Designing a nanobody against a putative Zn ribbon protein

The target is a putative nucleic acid-binding Zn ribbon protein from Desulfobacterales, possibly just one domain of it.

Target sequence: MSRPRYRNEQFSHISDVLSALVGQLRRESHSDLSRIQQIWQSILDPVLAENSRPAALKNDVLLVHVASSTVTQQMRFLTPGVIEQINRVMGEGRIRRIHYKIGTVSSSADS

Starting nanobody, numbered sequentially: DVQLQASGGGSVQAGGSLRLSCVASQNTSEFYSVGWYRQVPGSQRERVALIIDSSTIYAGSVEGRFTISRDNAKNSIYLQMNNLKPEDSAVYYCRAQYRGFYWGQGTQVTVSS

In silico complex, binder last:
């Protein structure tokens, strides 16, 4: 891989590889969130979909903004099935948990 | 706009079969998702079957009995319904996702005991 007398080149090369990997992981996370937002719109009843929105994806935890605590309660009953359906499209184990938080539900998803 | 025309409904005895068809005005290969929904008067529409990308999802009450398919050469989406039960009686709607969501007109399915 590298020789001892080229340590600066080795560190620069490793740093470049790490930077590229981080950039790719960020792009894949944003792409996955977009896909999950479309799946969300496809699998939920329209009323629930209008009052909820996947807002972030950190590793295997999906943050979903909801319009009210009533929506949170409804979504909690559905959560195991929703995770299963998302994972059927995204790949097994992609999402393990959904956190719900009251927040902005406006969407620029599919229009 | 996407236009969808659903057909194939009718009356059938319990245990029977029906095949619903939905013809689209655009090539169905362009749709992100296609699905069948059903509605009993006074209730919300419920999802019956859905194709997203290359994956298929069914409601638990119809899994093993219903099969959704897509024939892009005919711009058509189908729902094969086998072993029909009285609780399957409803108006069935097809839906397509292409930037937005588009619904077909309903087709009535009535299953007699």
């Amino acid at each position: 891989m590298s020789r001892p007398r080229y340590r600066n080149e080795q560190f620069s090369h490793i740093s470049d590889v790490l930077s590229a990997l981080v950039g790719q992981l960020r792009r894949e996370s944003h792409s996955d969130l977009s896909r999950i937002q479309q799946i969300w719109q496809s699998i939920l009843d329209p009323v629930l979909a209008e009052n909820s929105r996947p807002a972030a994806l950190k590793n295997d935890v999906l943050l979903v903004h909801v319009a009210s605590s009533t929506v949170t309660q409804q979504m909690r009953f559905l959560t195991p099935g929703v995770i299963e359906q998302i994972n059927r499209v995204m790949g097994e184990g992609r999402i393990r948990r959904i956190h719900y938080k009251i927040g902005t539900v406006s969407s620029s998803a599919d229009s | 706009d996407v236009q969808l025309q659903a057909s194939g409904g009718g009356s059938v005895q319990a245990g029977g079969s029906l095949r619903l068809s939905c013809v689209a005005s655009q090539n169905t290969s362009e749709f992100y998702s296609v699905g069948w929904y059903r509605q009993v008067p006074g209730s919300q529409r419920e999802r019956v079957a859905l194709i997203i990308d290359s994956s298929t999802i069914y409601a638990g009450s119809v899994e093993g009995r219903f099969t959704i398919s897509r024939d892009n050469a005919k711009n058509s989406i189908y729902l094969q319904m086998n072993n029909l039960k009285p609780e399957d009686s409803a108006v069935y709607y097809c839906r397509a996702q292409y930037r937005g969501f588009y619904w077909g007109q309903g087709t009535q399915v009535t299953v007699s005991s």

All structures and binding effects here are model predictions, not experimental findings.

What does Y98D, in the binder's CDR3, do to the starting design? It is predicted to diminish binding. Neither version settles into a reliable position on the target, so no contact explains the difference. The starting sequence remains the working design.

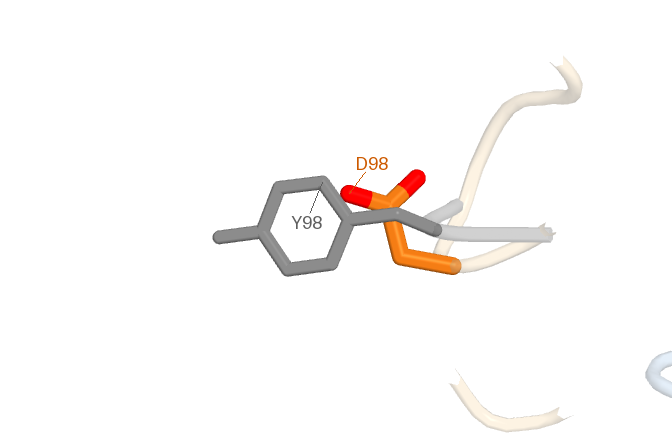
Y98D, with the old binder laid onto the new pose and no target residue close enough to draw; close-ups show old side chains in gray, new ones in orange and target residues in blue. The close-ups each come from a single predicted structure, whose polar contacts are dashed; the description keeps to bonds found in a majority of the models.

How does Y32D fare, putting an acid in place of a ring in CDR1? Predicted binding is weaker, and the edit is dropped. The binder's placement is uncertain both before and after, so the loss cannot be traced to a particular contact.

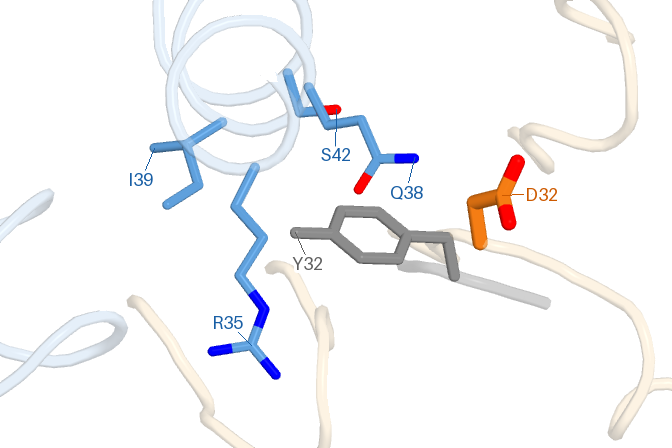
Y32D, with target residues R35, Q38, I39 and S42.

What happens with S55V in CDR2? The variant is expected to be a stronger binder and becomes the working design. With serine the binder had no dependable placement; now it has one, with V55 resting against the target's R88 and V89. A small branched hydrocarbon probably suits both the nonpolar V89 and the carbon stem of R88 better than a hydroxyl does.

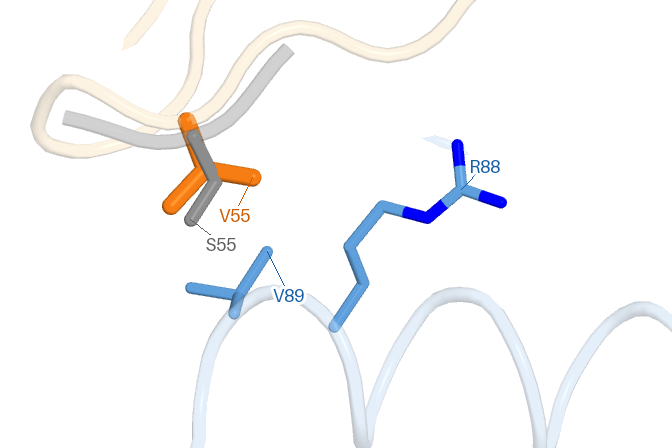
S55V, with target residues R88 and V89.

What about D53S, in the same loop? It is predicted to be strongly deleterious, so aspartate stays. The binder's D53 forms a salt bridge with the target's R35, and with serine the model no longer places the binder reliably. Serine has no charge to offer the arginine, which suggests that this pairing helps anchor the loop.

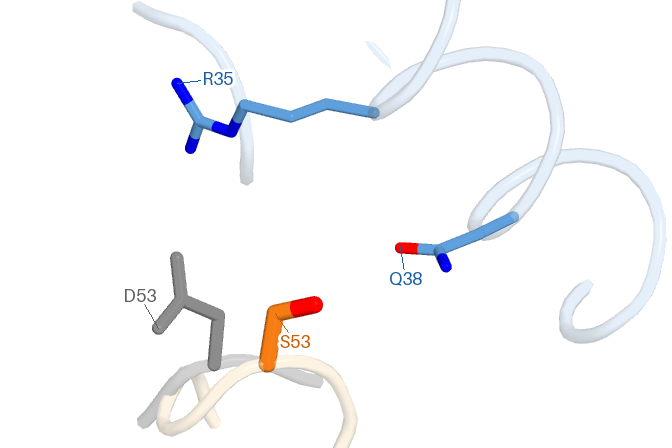
D53S, with target residues R35 and Q38.

How do R95Q and Q97L fare together in CDR3? Predicted binding is much weaker, and neither is kept. The binder's R95 hydrogen-bonds to the backbone of the target's S42, and its Q97 also bonds to that serine. Glutamine has less reach than arginine, and leucine's side chain cannot hydrogen-bond. The pose becomes uncertain, though this round cannot divide the blame between the edits.

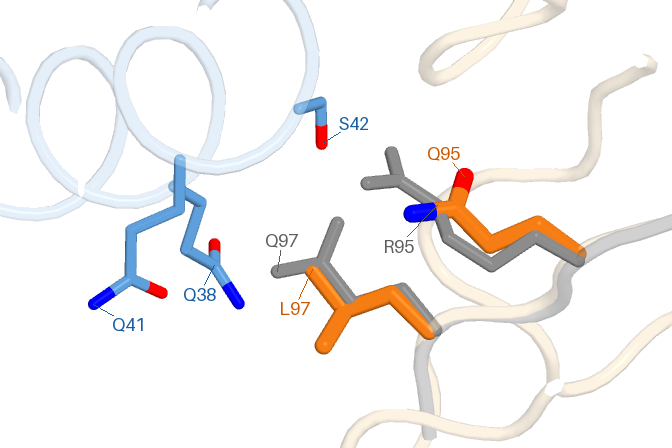
R95Q and Q97L laid onto the earlier design's pose, with target residues Q38, Q41 and S42.

What follows from T56V in CDR2? The edit is predicted to be harmful and is set aside. The binder's T56 only grazes the target's R88, yet the valine variant has no well-defined pose. The two side chains are similar in shape, so threonine's hydroxyl may matter, but that faint contact does not explain the result.

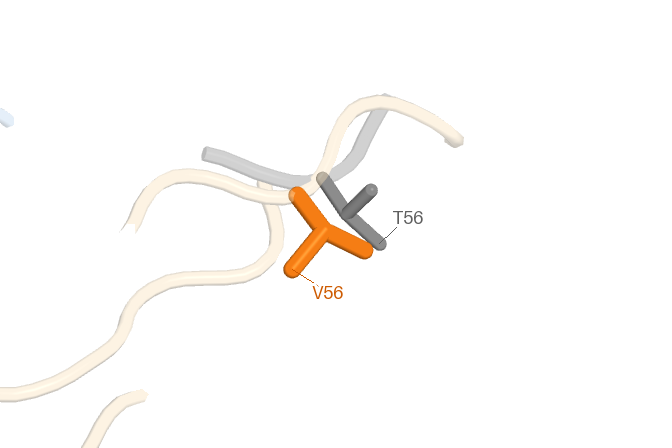
T56V, with no target residue close enough to draw.

What does R95M do by itself in CDR3? This variant is expected to be a far weaker binder, and the working design is unchanged. Methionine is long and flexible like arginine but lacks the charged tip that can donate a hydrogen bond to the backbone of the target's S42. The binder's placement becomes unreliable, suggesting that length alone is not enough here.

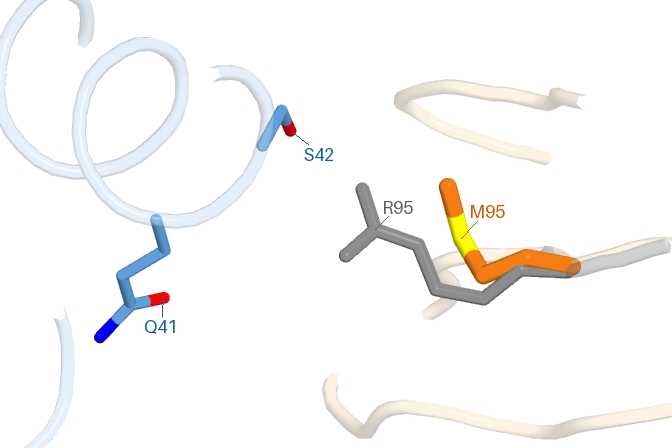
R95M laid onto the earlier design's pose, with target residues Q41 and S42.

Back in CDR1, what is the effect of Y32F? It is predicted to boost binding and joins the working design. The tyrosine lay against the target's Q38, while phenylalanine meets both Q38 and I39. Elsewhere, the binder's Q97 gains a hydrogen bond to the backbone of Q38, and its I52 loses contact with the target's S42. A ring without a hydroxyl plausibly sits more easily beside the nonpolar I39, which would also fit the poorer showing of aspartate here.

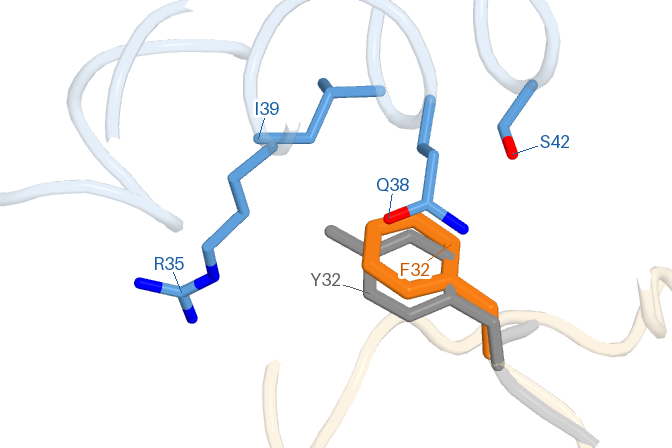
Y32F, with target residues R35, Q38, I39 and S42.

Where does R95Y in CDR3 lead? Predicted binding is much weaker, so arginine is retained. The binder's hydrogen bond to the backbone of the target's S42 gives way to an uncertain pose. Tyrosine can donate a hydrogen bond too, but its rigid, neutral ring is apparently a poor substitute for a flexible, positively charged side chain.

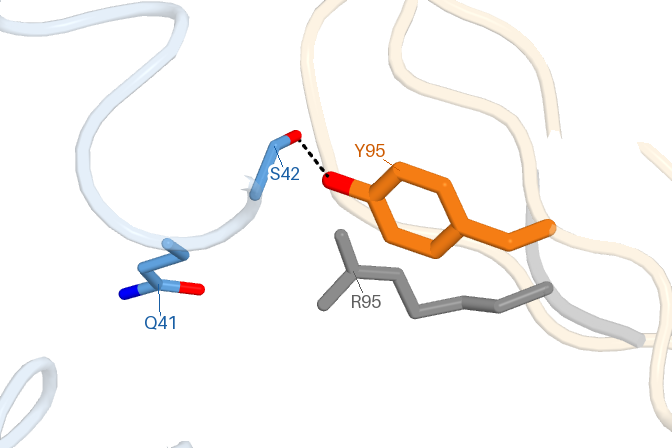
R95Y, with target residues Q41 and S42.

How does CDR2 respond to V55Q? The edit is predicted to be very harmful and is discarded. The binder's valine nestles against the target's R88 and V89, whereas glutamine leaves the binder without a settled position. With both serine and glutamine faring worse than valine, this patch appears to prefer a nonpolar partner.

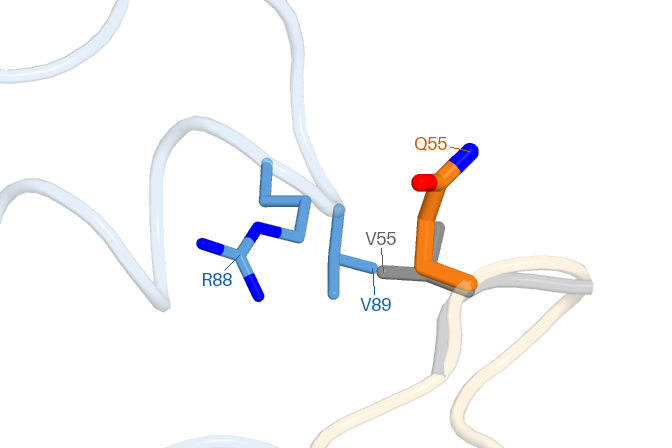
V55Q, with target residues R88 and V89.

And what of I52K, also in CDR2? It is predicted to diminish binding sharply, and isoleucine stays. The binder's I52 lies against the target's I39 and V89, and with lysine the pose is no longer dependable. Lysine gives up isoleucine's compact, branched shape and would bring a charge between two hydrocarbon side chains; either could be costly.

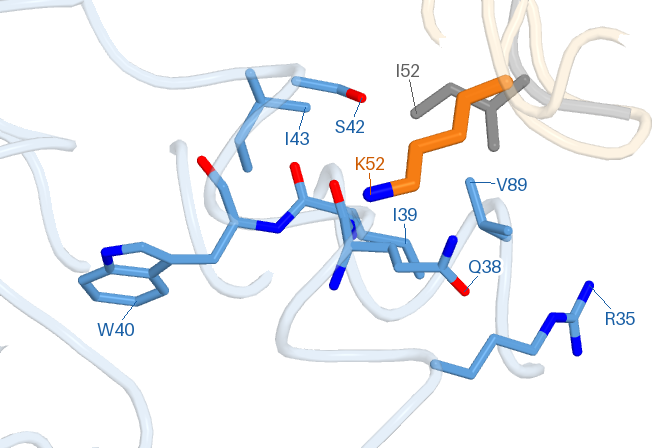
I52K laid onto the earlier design's pose, with target residues including I39, S42, I43 and V89.

What do R95N and Q97G do as a pair in CDR3? Together they are predicted to be highly deleterious, and both are dropped. Beforehand, the binder's R95 hydrogen-bonds to the backbone of the target's S42, and its Q97 bonds to S42 and the backbone of Q38. Asparagine is much shorter than arginine, glycine has no side chain, and no reliable pose remains. Every variant lacking R95 has fared poorly, so this round says little about glycine itself.

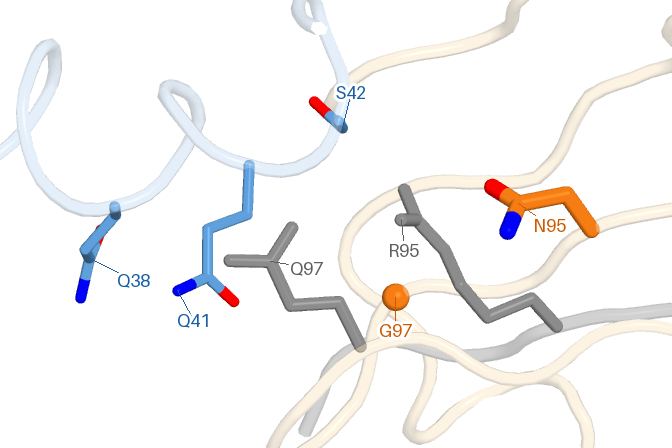
R95N and Q97G, with target residues Q38, Q41 and S42.

What comes of T56Y in CDR2? The variant is expected to be a weaker binder and is not kept. By now the binder's T56 makes a backbone hydrogen bond to the target's R88, and tyrosine preserves it, so the contacts do not account for the decline. Taken with the valine result, this may indicate a preference for a side chain that is both small and polar.

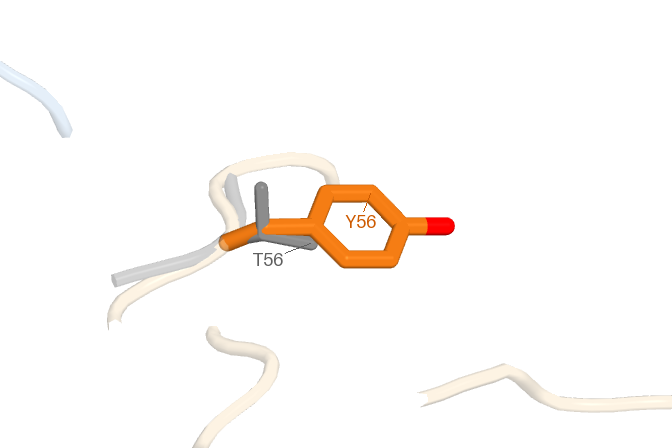
T56Y, with no target residue close enough to draw.

How does I52M in CDR2 compare with the working design? Its predicted binding is far weaker, so the edit is left behind. Isoleucine's contacts with the target's I39 and V89 are replaced by an uncertain placement, even though methionine is also nonpolar. Lysine and methionine are both longer and unbranched, which suggests that shape matters here as well as greasiness.

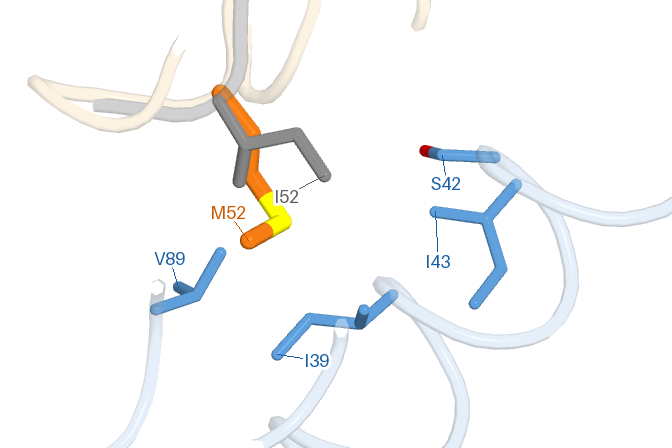
I52M laid onto the earlier design's pose, with target residues I39, S42, I43 and V89.

What is the result of L50V, at the start of CDR2? It is predicted to be beneficial and is carried forward. Leucine pressed against the target's S42, while the shorter valine only brushes it. The binder's framework gains contacts: Y37 meets the target's P46, Q44 meets its V47, and R47 makes a backbone hydrogen bond to its D45. Meanwhile, the binder's R95 and Q97 lose their bonds to the backbones of S42 and Q38, respectively. The smaller side chain may let the binder shift and bring its framework closer.

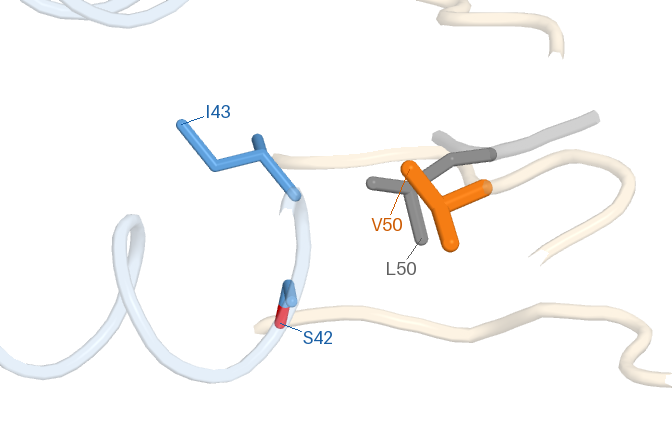
L50V, with target residues S42 and I43.

What happens when Q97Y and Y98D enter CDR3 together? The pair is predicted to be helpful, and both join the working design. The binder's Q97 hydrogen-bonded to the target's S42; Y97 instead lies against the target's Q38 and Q41. The binder's Y98 had no consistent contact, and D98 just skims Q38. Elsewhere, the binder's R47 stops leaning on the target's I43. A broad ring could suit the two glutamines, but neither edit can be credited alone, since Y98D was tested singly only in the starting design, where it was predicted to be harmful.

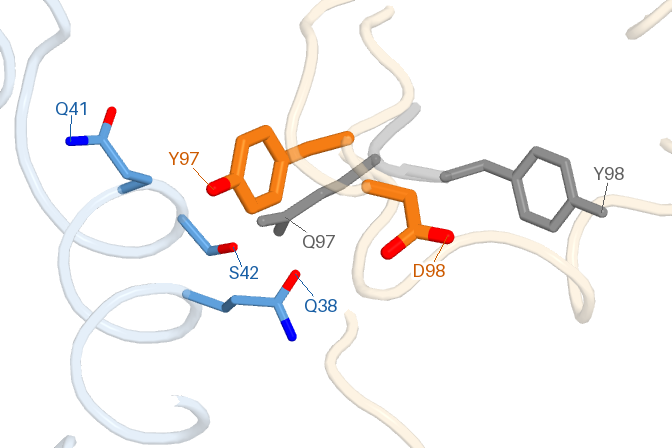
Q97Y and Y98D, with target residues Q38, Q41 and S42.

What does R99G do, one step further along CDR3? It is predicted to be roughly neutral, and the working design keeps its arginine. The binder's R99 makes only glancing contact with the target's S34 and Q38, and glycine still brushes Q38. A side chain so lightly engaged probably contributes little.

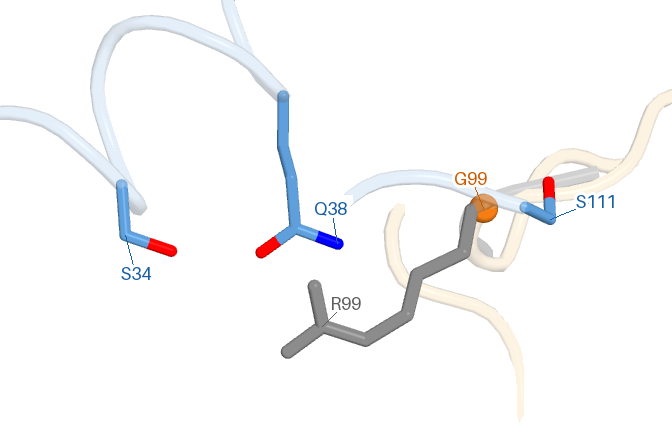
R99G, with target residues S34, Q38 and S111.

The best design overall carries Y32F, L50V, S55V, Q97Y and Y98D. It is expected to be a much stronger binder than the starting nanobody, and its modelled interface is well defined.

Final sequence: DVQLQASGGGSVQAGGSLRLSCVASQNTSEFFSVGWYRQVPGSQRERVAVIIDSVTIYAGSVEGRFTISRDNAKNSIYLQMNNLKPEDSAVYYCRAYDRGFYWGQGTQVTVSS

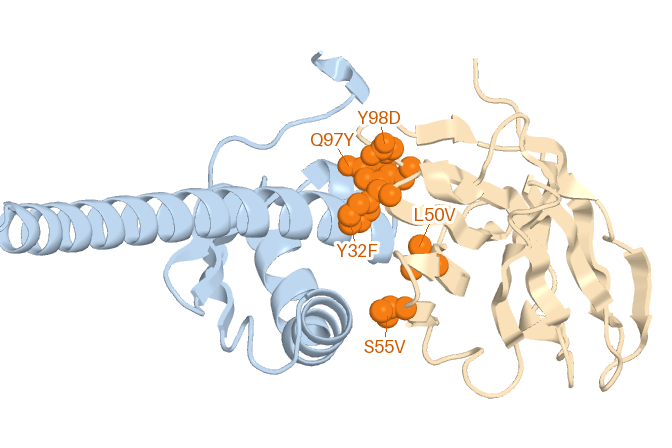
The final complex, with the target in pale blue, the binder in pale orange and the side chains that differ from the start as orange spheres.

What, then, does this target want from a binder? The predictions favor covering its helical surface around R35 to I43 and Q85 to V89 with well-fitted nonpolar groups and a few polar anchors. On the binder, that means phenylalanine at 32 against the target's R35, Q38 and I39, branched isoleucine at 52 against I39, S42 and V89, and valine at 55 against R88 and V89. The anchors are the binder's D53, paired with the target's R35, and its R95, which ends up hydrogen-bonded to the backbone of the target's Q41.

The predictions also favor threonine at binder position 56, the smaller valine at 50, and Y97 accompanied by D98, while 99 appears tolerant. The binder's S33 and framework Y37 hydrogen-bond to the target's S42, its R47 bonds to the target's I43, D45 and Q85, and its Y37 and W103 cover the target's P46, though none of these positions was edited. In these models, the things to avoid are an acid at binder position 32, polar side chains at 55, long unbranched ones at 52, and the loss of D53 or R95.